# Minibinder variants against a PTS EIIA type-2 domain

The target was the PTS EIIA type-2 domain-containing protein from *Calditerrivibrio nitroreducens*.

Target sequence: MQKIFDDPKTILVIEEDFEKSQLIRKVVEYAHAINIIEDIEATYNAVIKRESMCSTAIGDGVAIPHAKLPFVVGVNIIFCYLPNGVDFDAVDHNKVRYLFLILSQEKETTLHLKALAAISKLIKNTSFINQLNGEMEPMRIHSILKECWGQVL

Starting binder: MDEKRELKEFLLEFFKEFDDKDGEIIKTFELYLERIMRNEDEEEAYDLLENAIFEYLKRRNRRR

Co-folded model of the target and the binder:
Amino acid sequence: MQKIFDDPKTILVIEEDFEKSQLIRKVVEYAHAINIIEDIEATYNAVIKRESMCSTAIGDGVAIPHAKLPFVVGVNIIFCYLPNGVDFDAVDHNKVRYLFLILSQEKETTLHLKALAAISKLIKNTSFINQLNGEMEPMRIHSILKECWGQVL
Amino acid sequence: MDEKRELKEFLLEFFKEFDDKDGEIIKTFELYLERIMRNEDEEEAYDLLENAIFEYLKRRNRRR
């Protein structure tokens, strides 16, 4: 778990206006570009299948789309900052600005749940969102995220 | 086995920090965690636990 955000490549900023499914595809394509997955379509379809059951937007601008896949190594999280917000079917009707894509090996069920709970603590029990304060530079976002991530482990 | 015990401790500590009058949610989590610890229908229990975490988070945000 401590290594999940070690690589600053796990931080993505998307300023473009995308619809929900387009946004998910862009983040999955990025996961491919940084070698988390090899099959964009299988990954995209798995994430969309889970999202279609009920939105992973938990309110306050946060969403946690995810999938478990047979060919992914371990548990991987990409944090995506969306400064202009994206409609994600949130129950509070707020646009999502803080997106955590979780891509897990299908047998890493325990670590997958720990990651989900750790993201929840990051959002609720640290100053992560307040410290971001609209920061757009991936390396600065990474520094803030990594510090706050260490507090919830 | 140590991995499952660590998950249980982590999740129970996570929910203990919330001022939550919904003792039913915590009891539900304990039921699913016990199934996981006993290796009984683990895949379903993990899925149910995940869904319960999301439901809890959504309810807490609505109360704010």

All structures and binding outcomes here were computed, and none was measured at the bench.

## 1. Phe18→Met

Binder Phe18, on helix 1, only grazed target Asn125. With methionine there, predicted affinity was essentially unchanged, and the starting design remained the incumbent. Met18 brushed target Lys124 instead, an equally marginal contact.

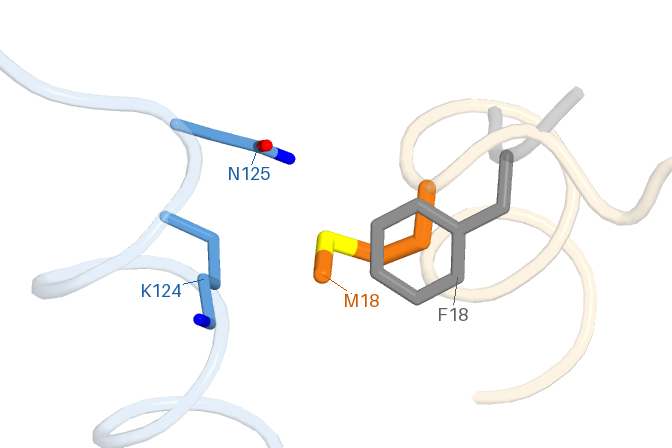
Phe18→Met, with the old side chain in gray, the new in orange, and target Lys124 and Asn125 in blue. Dashes in these pictures mark polar contacts in a single prediction; a bond that most other predictions lack is treated as absent in the text.

## 2. Leu57→Ala

On binder helix 3, Leu57 rested against target Ile58 and Ser120. The alanine variant was predicted to bind about as well and was not kept. Ala57 still reached Ile58, and new contacts from binder Phe14 and Glu50 may have offset losing Ser120.

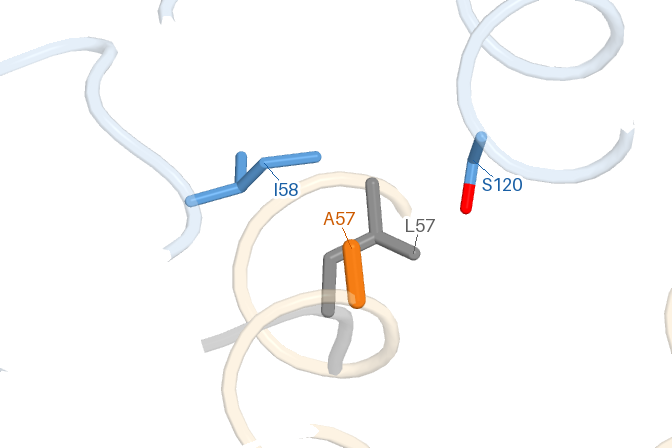
Leu57→Ala beside target Ile58 and Ser120.

## 3. Lys4→Tyr and Glu50→Lys

Binder Lys4 skimmed target Thr110. Binder Glu50, on helix 3, formed a salt bridge with target Arg50 and hydrogen bonds to His66 and His112. Together the swaps were expected to reduce affinity sharply. No reliable binding mode emerged. A lysine facing Arg50 might be repelled, although neither swap was tried alone.

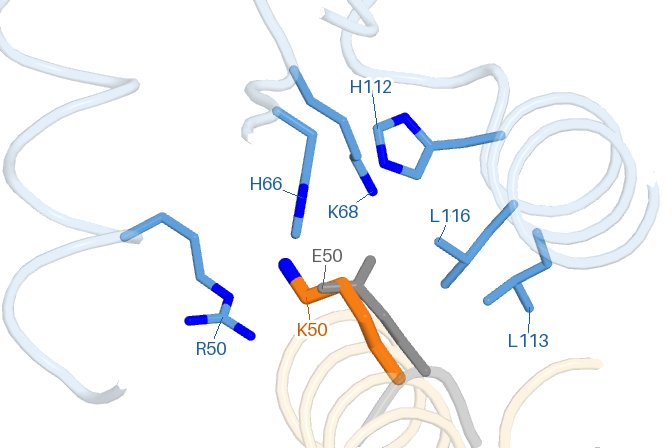
Glu50→Lys among target Arg50, His66, Lys68 and His112.

## 4. Leu7→Asn and Ile53→Phe

Binder Leu7, on helix 1, lay against target Thr110, Leu113 and Lys114, while Ile53, on helix 3, touched target Leu116. This variant was expected to be a stronger binder and became the incumbent. Asn7 gave up Leu113 but hydrogen-bonded to Lys114, and Phe53 covered target Ala117 as well as Leu116. Either could have outweighed the lost salt bridge between binder Glu6 and target Lys114.

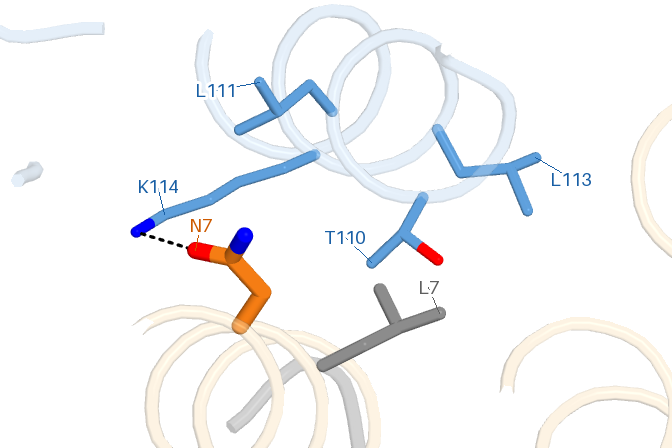
Leu7→Asn near target Thr110, Leu113 and Lys114.

## 5. Asn61→His

Binder Asn61, late in helix 3, hydrogen-bonded to the backbone of target Ile58. Histidine was expected to reduce affinity, so asparagine stayed. His61 met target Gly59 and bonded to Asp92 instead, apparently a poor exchange for the backbone bond. Binder Phe10 also lost target Ala118.

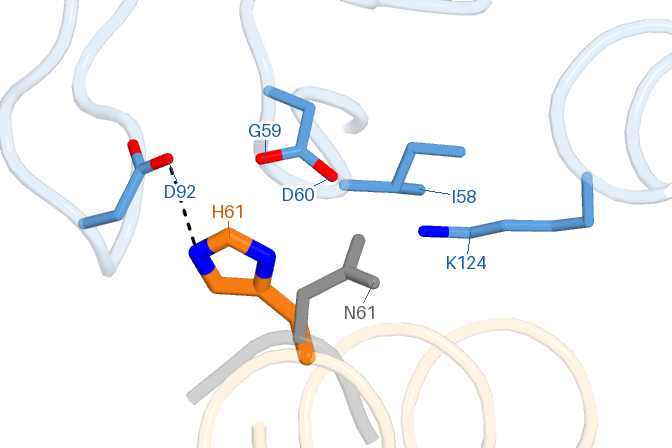
Asn61→His with target Ile58, Gly59 and Asp92.

## 6. Phe18→Met

In the incumbent, binder Phe18 made no lasting contact with the target. This time the methionine variant was predicted to bind better, and it was carried forward. Met18 did not engage the target either, so the contacts explained neither the gain nor the difference from variant 1.

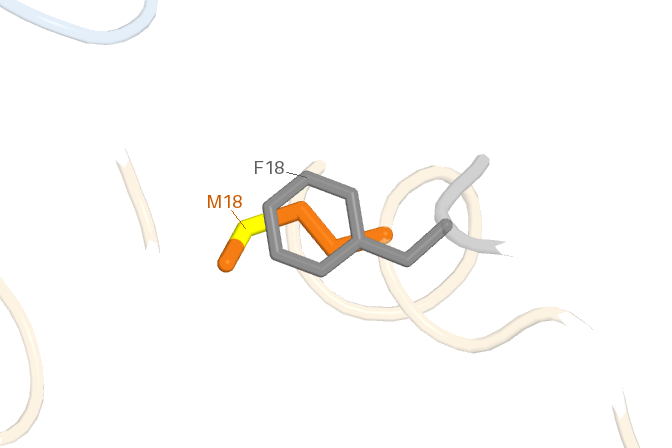
Phe18→Met, with no target residue near enough to draw.

## 7. Lys21→Asn, Leu33→Ala and Asn61→Thr

Binder Lys21, in a loop, and Leu33, on helix 2, had no regular target partners, whereas Asn61 held the backbone of target Ile58. The variant was expected to be a much weaker binder. Thr61 kept that bond, but binder Phe10 lost target Ala118 and Lys121, and binder Phe14 lost Ser120. Trimming Leu33 may have loosened the helical bundle, though its effect was not isolated.

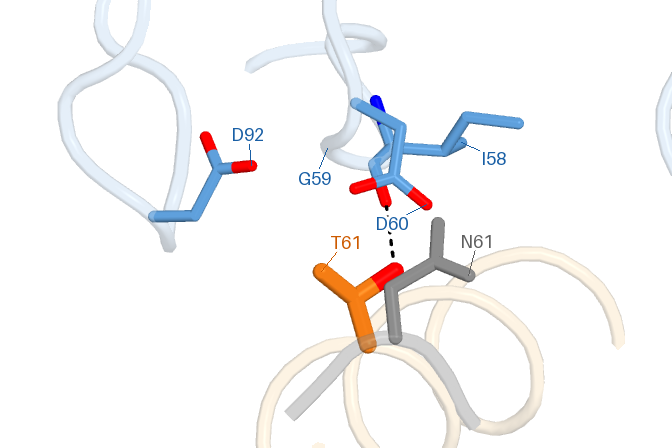
Asn61→Thr near target Ile58, Gly59, Asp60 and Asp92.

## 8. Phe10→His, Glu13→Asp and Phe14→Leu

Along binder helix 1, Phe10 spanned target Lys114, Ala117, Ala118 and Lys121, Glu13 just reached Lys121, and Phe14 covered Ala117 and Ser120. Predicted binding was far worse. His10 retained only Lys114, now with a hydrogen bond, Leu14 retained only Ala117, and Asp13 fell out of contact. The target's small alanines probably leave a shallow surface that broad, nonpolar rings fill well.

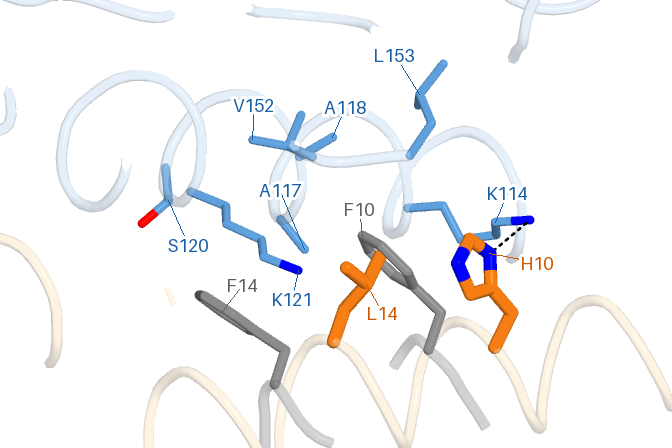
Phe10→His and Phe14→Leu facing target Lys114, Ala117, Ala118, Ser120 and Lys121.

## 9. Phe10→Val, Tyr46→Phe and Arg60→His

Binder Phe10 covered the target helix from Lys114 to Lys121. On binder helix 3, Tyr46 hydrogen-bonded to target His112, and Arg60 leaned on target Lys124 despite their like charges. These swaps were expected to reduce affinity greatly. The binder shifted, with Val10 reaching only Lys114, Phe46 lacking the hydrogen bond and His60 disengaged. As in variant 8, losing the Phe10 ring was a plausible contributor.

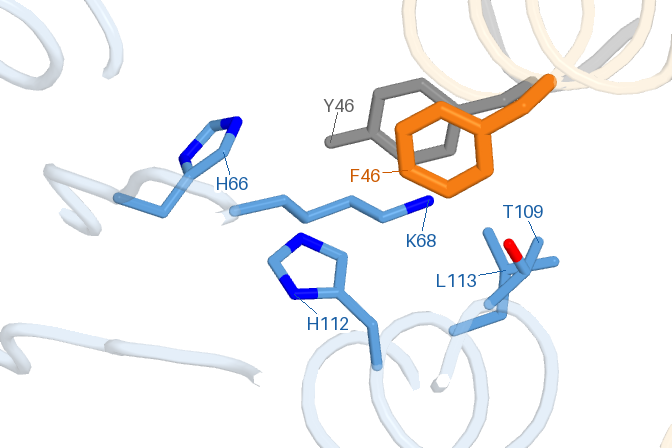
Tyr46→Phe beside target Lys68, Thr109, His112 and Leu113.

## 10. Tyr46→Phe

Besides bonding to target His112, binder Tyr46 nestled against Lys68, Thr109 and Leu113. With only its hydroxyl removed, the design was predicted to bind worse, and the incumbent stood. Phe46 kept the same neighbours, making the missing hydrogen bond the likely cost.

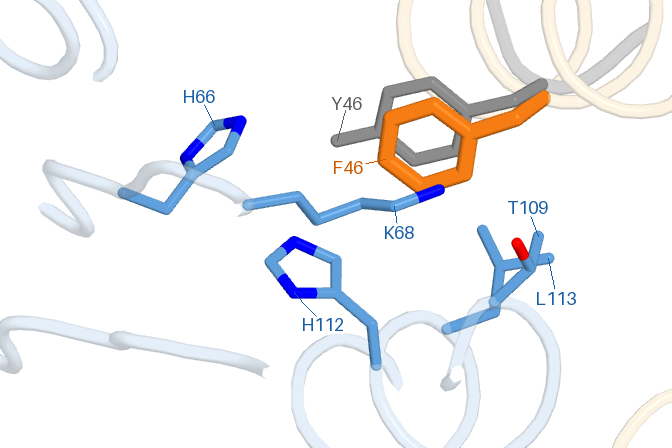
Tyr46→Phe among target His66, Lys68, Thr109, His112 and Leu113.

## 11. Tyr46→Phe, Glu50→Trp and Phe53→Val

These swaps fell on successive turns of binder helix 3. Tyr46 bonded to target His112, Glu50 paired with target Arg50 and His66, and Phe53 covered target Leu116, Ala117 and Ser120. The combination was expected to enhance affinity and became the incumbent.

Trp50 gave up the salt bridge, kept a hydrogen bond to His66 and spread across target His66, His112, Leu113 and Leu116. Val53 touched only Leu116, and Phe46 lost target Lys68 and the His112 bond. Elsewhere, binder Phe15 reached target Leu113, and binder Tyr32 bonded to target Thr109. Since Phe46 alone had been unfavorable, the gain may have come from burying the indole while valine made room, but no variant separated those contributions.

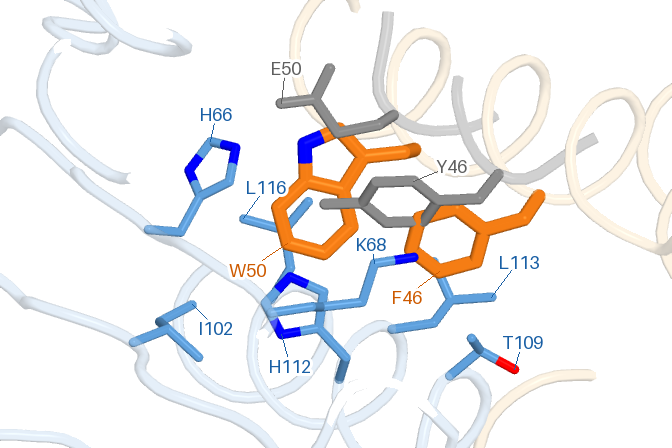
Tyr46→Phe and Glu50→Trp against target His66, Thr109, His112, Leu113 and Leu116.

## 12. Ile25→Leu, Asn51→Asp and Val53→Phe

Of these binder residues, only Val53 consistently touched the target, at Leu116, while Ile25 on helix 2 and Asn51 on helix 3 did not. The variant was predicted to bind far worse. It could not be placed with confidence, leaving crowding at position 53 as one suspect.

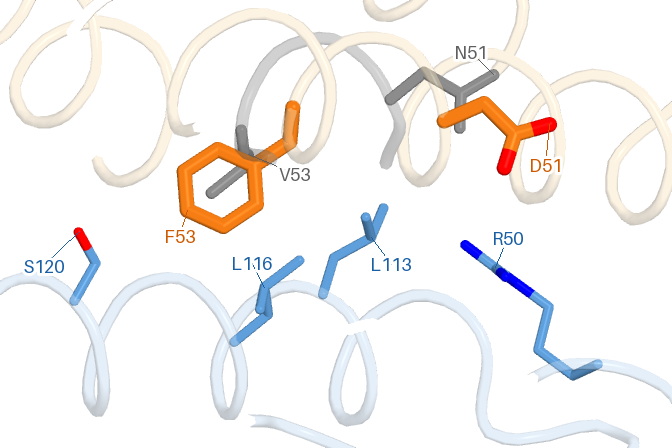
Val53→Phe and Asn51→Asp with target Arg50, Leu113, Leu116 and Ser120.

## 13. Gly23→Pro

Binder Gly23 sat in the loop between helices 1 and 2, clear of the target. Proline was expected to make a far weaker binder. The modelled complex was too uncertain to interpret. Glycine allows backbone angles that proline forbids, so the swap may have distorted the turn.

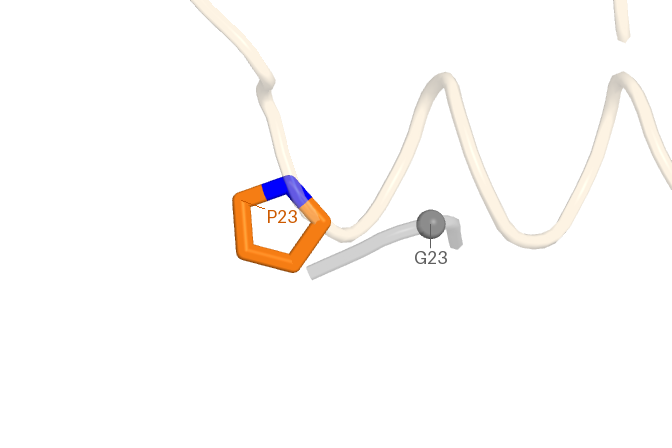
Gly23→Pro laid onto the earlier design's pose, with no target residue close enough to draw.

## 14. Val53→Phe

Binder Val53 contacted target Leu116, a helical turn from binder Trp50. Restoring phenylalanine alone was expected to reduce affinity severely. No dependable pose remained, so this swap could have sufficed to explain variant 12. Phe53 had been accommodated beside Glu50, which suggested that it now competed with the bulky tryptophan for space over Leu116.

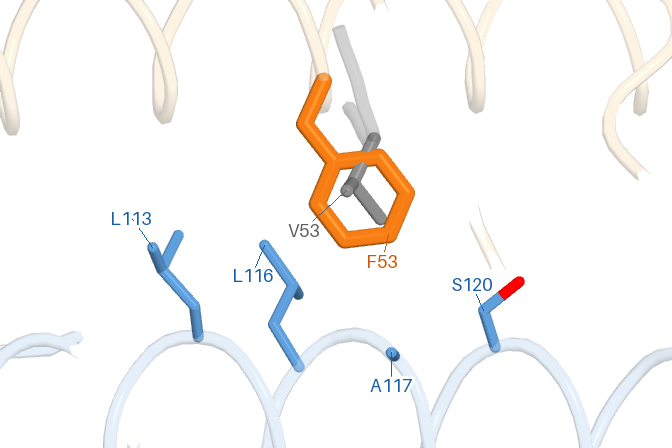
Val53→Phe near target Leu113, Leu116, Ala117 and Ser120.

## 15. Leu57→Ala

Binder Leu57 still lay across target Ile58 and Ser120. Unlike variant 2, this alanine variant was predicted to bind far worse. It had no trustworthy placement on the target. Perhaps leucine was dispensable beside the original Ile53 but became necessary once the smaller Val53 and its neighbours had reshaped the interface.

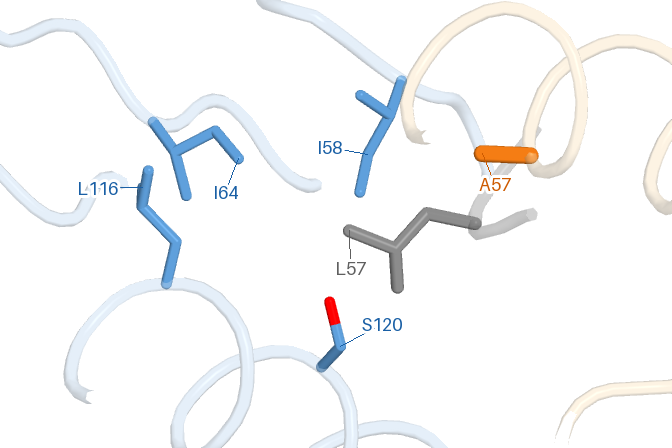
Leu57→Ala with target Ile58, Ile64, Leu116 and Ser120.

## 16. Gly23→Pro, Leu33→Ala and Trp50→Val

Binder Gly23 and Leu33 lacked stable target contacts, while Trp50 engaged target His66, His112, Leu113 and Leu116. A much weaker binder was expected, and the incumbent stood. No convincing complex emerged. Valine could hardly replace the indole's surface or hydrogen bond, but Pro23 alone had already been enough to unsettle the prediction.

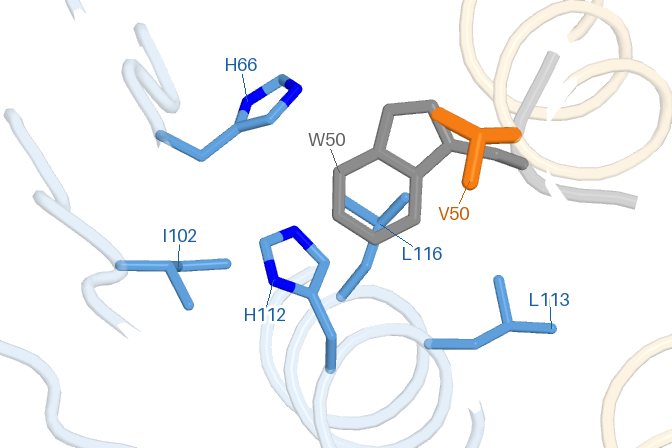
Trp50→Val among target His66, Ile102, His112, Leu113 and Leu116.

## The best design and what the target favors

Variant 11 was the best overall and was predicted to bind far better than the start. It carried Leu7→Asn, Phe18→Met, Tyr46→Phe, Glu50→Trp and Ile53→Val.

Final binder: MDEKRENKEFLLEFFKEMDDKDGEIIKTFELYLERIMRNEDEEEAFDLLWNAVFEYLKRRNRRR

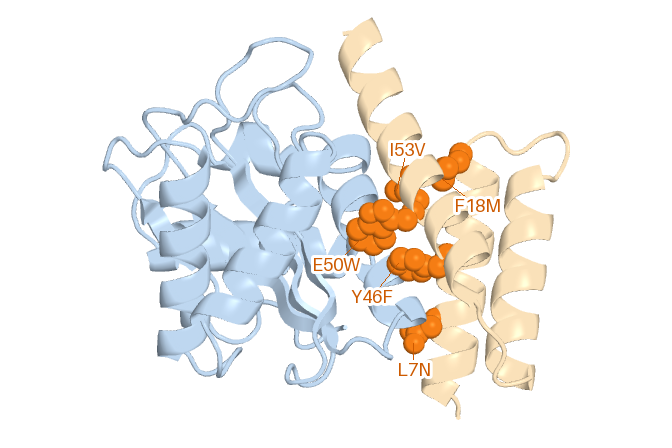
The final complex, with the target in pale blue, the binder in pale orange and side chains that differ from the start as orange spheres.

The predictions favored a largely nonpolar face over the target helix from Thr109 to Lys121. On the binder, that meant phenylalanines at 10 and 14 around target Ala117, an aromatic ring at 46, and tryptophan at 50 against target His66 and Leu116, paired with a small valine at 53. Binder Phe54 and Leu57 covered target Ile58. Hydrogen bonds edged this patch, from binder Asn7 to target Lys114, Tyr32 to target Thr109 and Thr110, and Asn61 to the target's Ile58 backbone. Met18 was preferred for no evident reason.

The predictions disfavored binder Phe53 or Ala57 in the Trp50 design, histidine at 61, proline at 23, and removing the Tyr46 hydroxyl on its own. Combinations that replaced Phe10, trimmed Leu33 or put lysine at 50 also fared poorly. Above all, they favored choosing positions 46, 50, 53 and 57 as a set, since the same swap could fare differently beside different neighbours.